# Recognition of an intradiol dioxygenase domain by a minibinder

The target, an intradiol ring-cleavage dioxygenase domain-containing protein from Rhodospirillales: MSETADLNPILARRTPDQILGPFFPVTQAPDTSGDLTRGGRAQGTILYLSGRVTNLAGEAVAGARMEIWQANAHGKYLHPNDDNSAPIDPNFAGFALIFTGSDGSYAIKTVRPKAYPTSPTTVRPAHIHFRVTGAFEQFVTQMYFQGDPWNDQDPFLQSARRKEALIVDPHPAPPPAEPGAEAASFDIVLVRG

The starting binder, 63 residues long: MLEVVEEFTKKDKKFRIILDKNEYDDYQYTYHIVNEDDDIIATYTFYDEDSFEKVKKLIEKLK

## The site

The binder's fourth strand paired with the target's backbone at F136 and Q138. Its sheet and adjoining loops covered the target's N-terminal segment, around L7 and L11, while other loop residues reached target I19, L20, F156 and S159. All structures and outcomes described here were computed, not measured.

## D25E

The first edit was D25E, and predicted binding held about level. The longer side chain stayed against target I19 and added a hydrogen bond to the backbone of L20, without evident benefit. The edit was not kept.

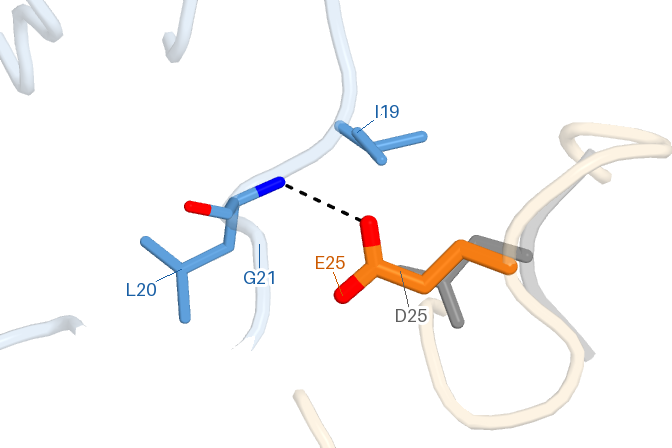
D25E near target I19, L20 and G21, with the old side chain gray, the new one orange and target residues blue. These views use one predicted model apiece and draw its polar contacts as dashes; the text follows the consensus of the predictions, so the two can differ.

## L2I

For L2I, the prediction was reduced binding. Binder L2 had rested on target L7, but the variant could not be placed reliably. Branching next to the backbone may have suited this spot poorly. Leucine was retained.

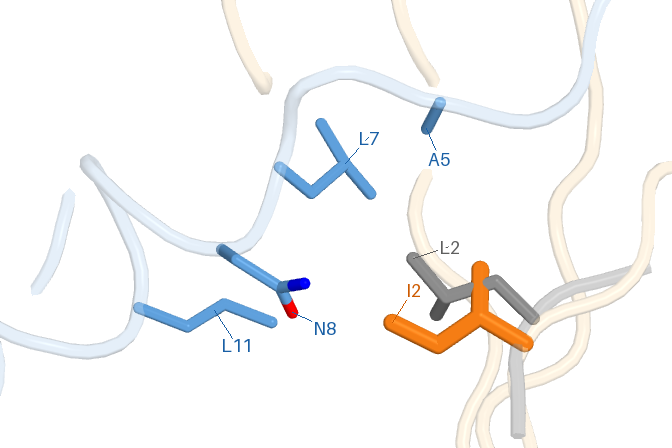
L2I beside target A5, L7, N8 and L11.

## I18R

With I18R, the binder likely ranked below the starting design. Isoleucine had lain against target T4 and L7, and arginine left the binding mode uncertain. A long, charged side chain was probably a poor partner for that leucine, and the edit was dropped.

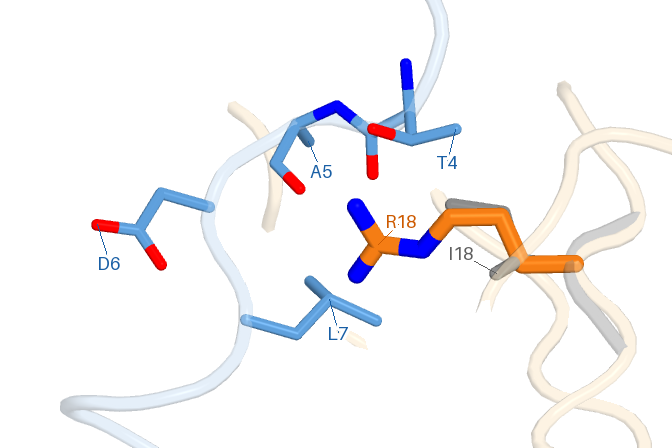
I18R, superposed on the earlier pose, with target T4, A5, D6 and L7.

## Y24F and T43N

When Y24F and T43N were made together, the binder was predicted to bind far better. Binder F24, lacking the hydroxyl, added target P155 to its contacts with F156 and S159, a largely nonpolar patch. Binder N43 preserved the strand pairing with target F136 and Q138.

Elsewhere, binder I40 reached target I10 and binder Y44 reached F136, while binder I18 and V34 left L7. Neither edit could be credited alone, and the pair became the best design so far.

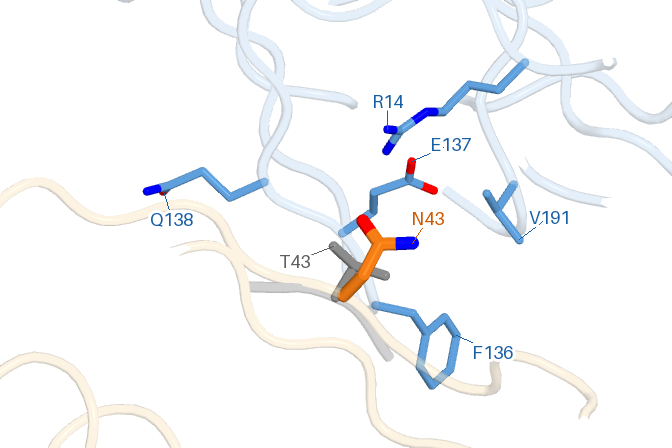
T43N among target R14, F136, E137, Q138 and V191.

## Y47F

Next came Y47F, and predicted binding improved. The ring stayed against target L20 and V140 but gave up its hydrogen bond to the L20 backbone. Binder Q28 now bonded to that backbone and to target Q18. Removing the hydroxyl may have let glutamine satisfy the polar groups while the ring served the nonpolar ones. The edit was carried forward.

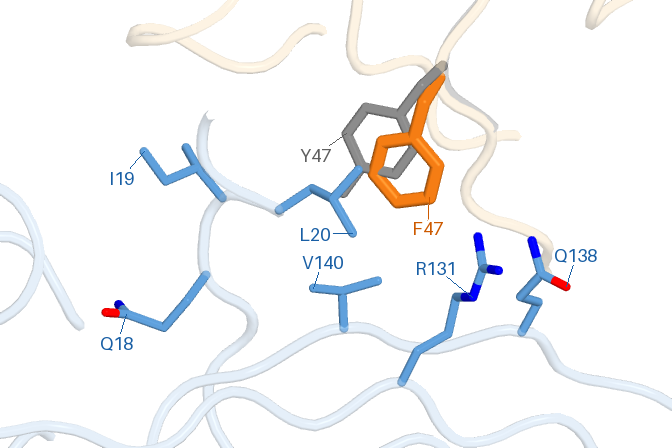
Y47F with target Q18, I19, L20, R131, Q138 and V140.

## H32Y and N43V

The prediction for H32Y with N43V was weaker binding. Binder Y32 remained on target L7 and L11 and gained a hydrogen bond to R14. Binder V43 kept the strand pairing and touched target V191, but could not make the bond to R14 that N43 had formed in the best design so far. Binder I40 also lost target L11. The pair was discarded.

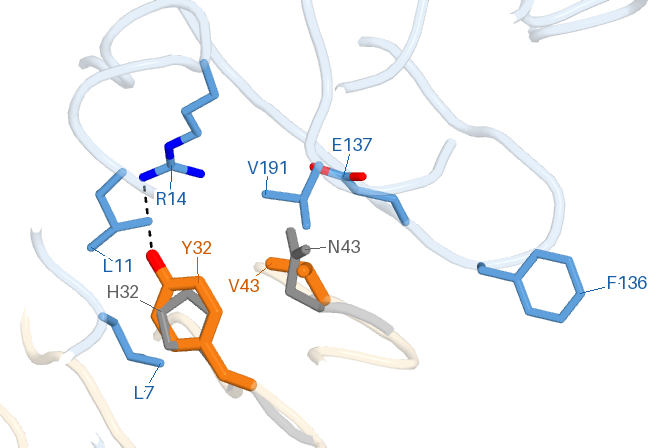
N43V and H32Y with target L7, L11, R14, F136, E137 and V191.

## R16Y and Y44T

Carrying R16Y and Y44T, the binder likely ranked far below the best design so far, and no dependable complex emerged. Binder R16 had hydrogen-bonded to the backbone of target E3, and binder Y44 had covered F136 and E137. Either loss could have mattered, and neither edit was kept.

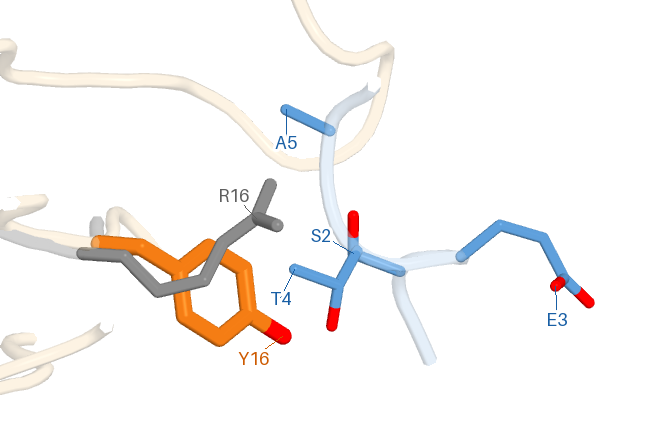
R16Y beside target S2, E3, T4 and A5.

## E7D, I41T, A42I and F47S

Once E7D, I41T, A42I and F47S were introduced, the binder was expected to bind far worse. Its position became uncertain, and it was set aside. Serine could hardly replace the ring against target L20 and V140, but the other edits also affected residues touching the target, at S2, R192 and F136.

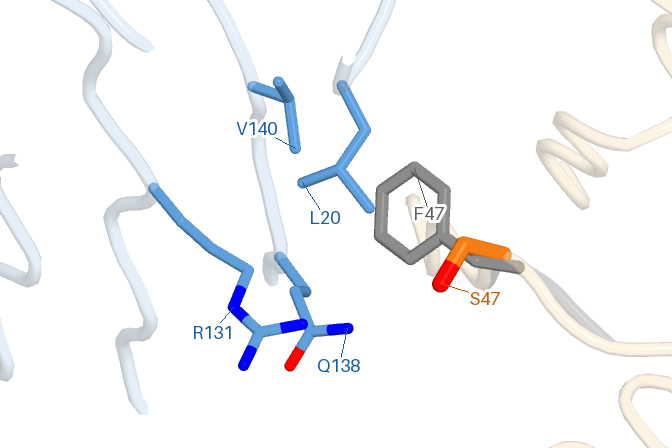
F47S, superposed on the earlier pose, with target L20, R131, Q138 and V140.

## R16F, Q28V, H32V and A42I

This variant combined R16F, Q28V, H32V and A42I, and predicted binding fell sharply. No reliable arrangement was found. Valine could not reproduce the hydrogen bonds from binder Q28 to target Q18 and L20, and A42I, shared with the previous variant, may have crowded target F136. All four were dropped.

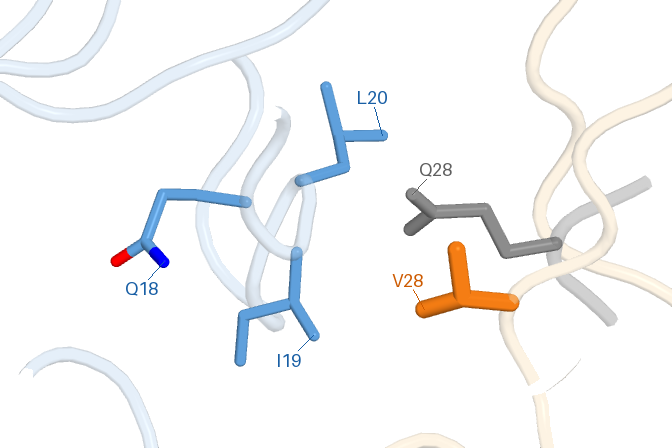
Q28V beside target Q18, I19 and L20.

## D20Y and I40W

For D20Y with I40W, the forecast was much weaker binding, with no settled placement. Binder D20 had only grazed target L11, whereas I40 had nestled among target L7, I10, L11 and V191. Tryptophan may have been too bulky there, although it was not tested alone. The pair was not adopted.

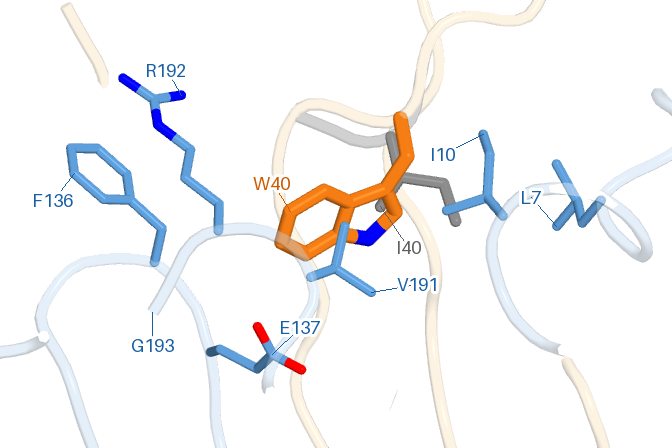
I40W, superposed on the earlier pose, with target L7, I10, F136, E137, V191, R192 and G193.

## V4D, R16I, I18V and I41L

With V4D, R16I, I18V and I41L, the binder likely fell below the best design so far. Binder D4 formed hydrogen bonds to target S2, E3 and T4, V18 met target L7, and L41 kept its backbone bond to target R192. However, binder I16 lost the bond to target E3, and N43 traded target R14 for E137. The new polar contacts apparently did not compensate, and the edits were discarded.

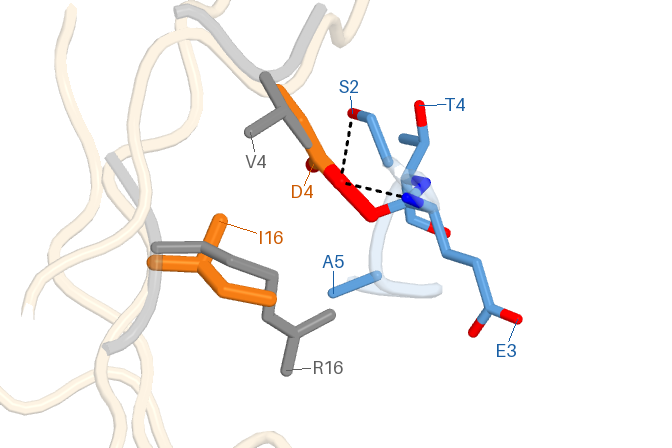
V4D and R16I with target S2, E3, T4 and A5.

## I41M and Y44A

When I41M and Y44A were made, the binder was expected to bind worse. The backbone bond from binder 41 to target R192 survived. Alanine touched target Q138 but no longer covered F136 and E137, while binder T45 lost a bond to the Q138 backbone and binder L62 left F136. Removing the ring may have loosened this edge of the interface. Neither edit was kept.

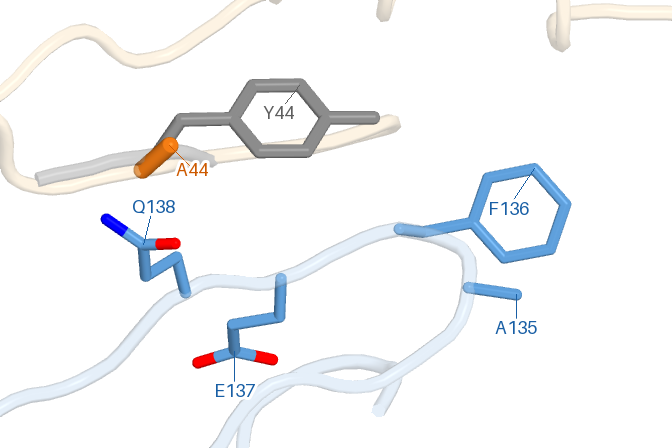
Y44A beside target A135, F136, E137 and Q138.

## E3S and I40A

The next pair was E3S and I40A, and predicted binding dropped steeply, leaving no trustworthy complex. Binder E3 had scarcely reached target T4, so the likelier cause was alanine's inability to fill the hydrophobic site of binder I40. Both edits were abandoned.

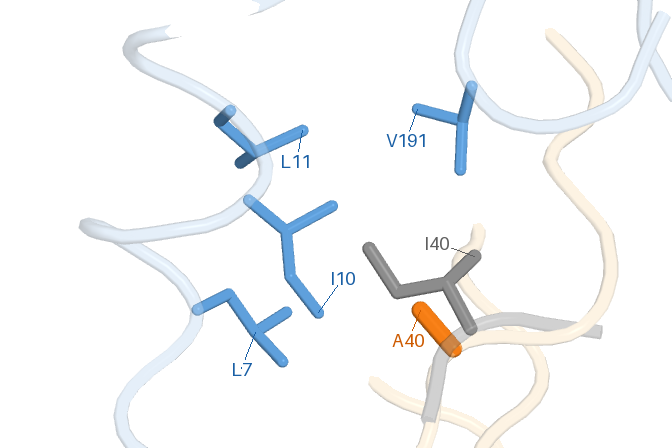
I40A, superposed on the earlier pose, with target L7, I10, L11 and V191.

## E7R and Q28R

For E7R with Q28R, the prediction was little change in binding. The arginines formed salt bridges with target E3 and D17, respectively. In exchange, hydrogen bonds to target S2 and L20 disappeared, as did those from binder N43 to R14 and from binder T45 to the Q138 backbone. Gains and losses seemed to cancel, and the best design so far stood.

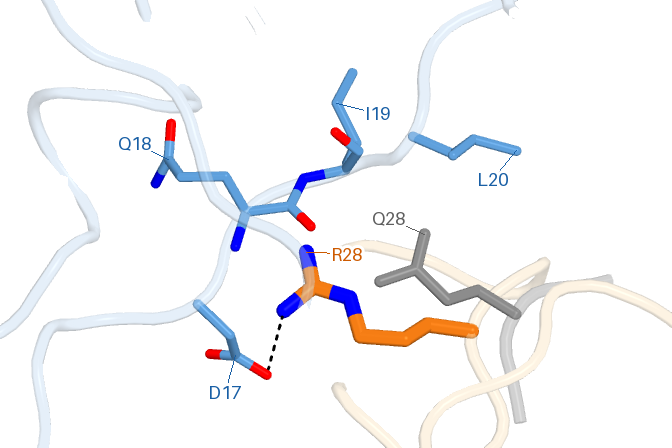
Q28R with target D17, Q18, I19 and L20.

## L2F, E23K, H32Y and Y44W

With L2F, E23K, H32Y and Y44W, the binder likely ranked above the best design so far. Where leucine had touched target L7, binder F2 spread across A5, D6, L7, N8 and L11. Binder Y32 again bonded to target R14, this time with N43 retained. Binder W44 lay along target E137 and Q138, while K23 merely brushed target S159.

Broader aromatic coverage plausibly outweighed the contacts lost at target E3, T4 and A5, though no edit was isolated. All four were carried forward.

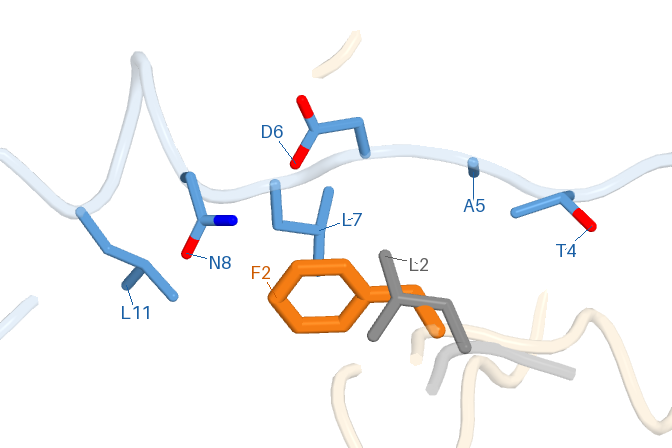
L2F with target T4, A5, D6, L7, N8 and L11.

## M1G, I41V, N43V and F46M

Given M1G, I41V, N43V and F46M, the binder was predicted to bind worse. Binder positions 1 and 46 lost only marginal contacts, and the backbone bonds at 41 and 43 persisted. As in the earlier N43V variant, valine reached target V191 while binder I40 lost L11. The recurrence suggested that valine disturbed the neighboring fit. The edits were not kept.

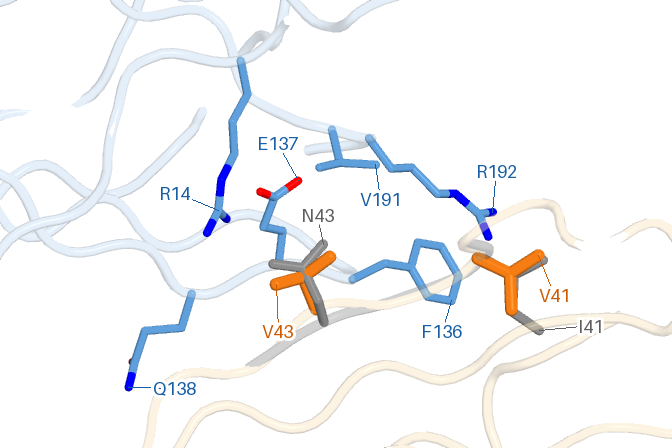
N43V and I41V with target R14, F136, E137, Q138, V191 and R192.

## Y32F, I40V, N43R and T45A

Here the edits were Y32F, I40V, N43R and T45A, and predicted binding worsened greatly, with no convincing placement. The changes removed the hydroxyls that had bonded to target R14 and Q138, shortened binder I40, and put a positive charge near R14. Their effects could not be separated, and none was retained.

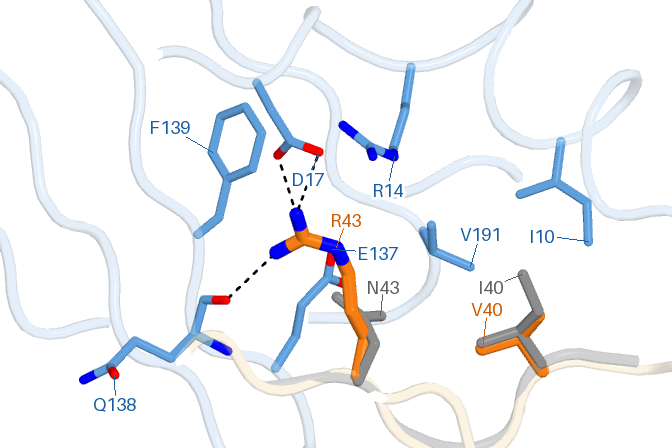
N43R and I40V with target I10, R14, D17, E137, Q138, F139 and V191.

## The resulting design

The best design overall carried L2F, E23K, Y24F, H32Y, T43N, Y44W and Y47F. Its interface was modelled with confidence, and its predicted binding was far better than that of the start.

Its sequence: MFEVVEEFTKKDKKFRIILDKNKFDDYQYTYYIVNEDDDIIANWTFFDEDSFEKVKKLIEKLK

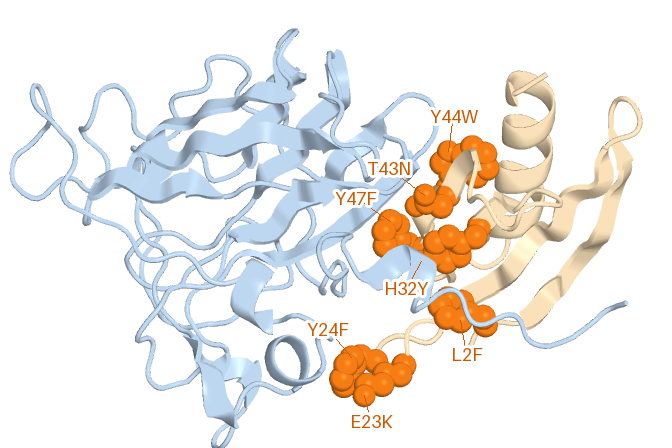
The final complex, with the target pale blue, the binder pale orange and side chains differing from the start as orange spheres.

## What the target wants

The predictions favored a binder strand, residues 41 to 45, hydrogen-bonded to target F136, Q138 and R192, with a small residue at 42, asparagine at 43, a large aromatic at 44 and threonine at 45. Around it they favored hydrophobic cover: binder F2, I18 and Y32 over target L7, I40 against target I10, L11 and V191, F24 on target P155 and F156, and F47 on target L20 and V140. Polar groups fitted where binder Q28 met the target backbone and Y32 met target R14.

Single edits argued against isoleucine at binder position 2 and arginine at 18. Combined edits argued, less directly, against resizing binder I40, enlarging A42, placing valine at 43, or removing the rings at 44 and 47. Added hydrogen bonds and salt bridges did not in themselves improve predicted binding.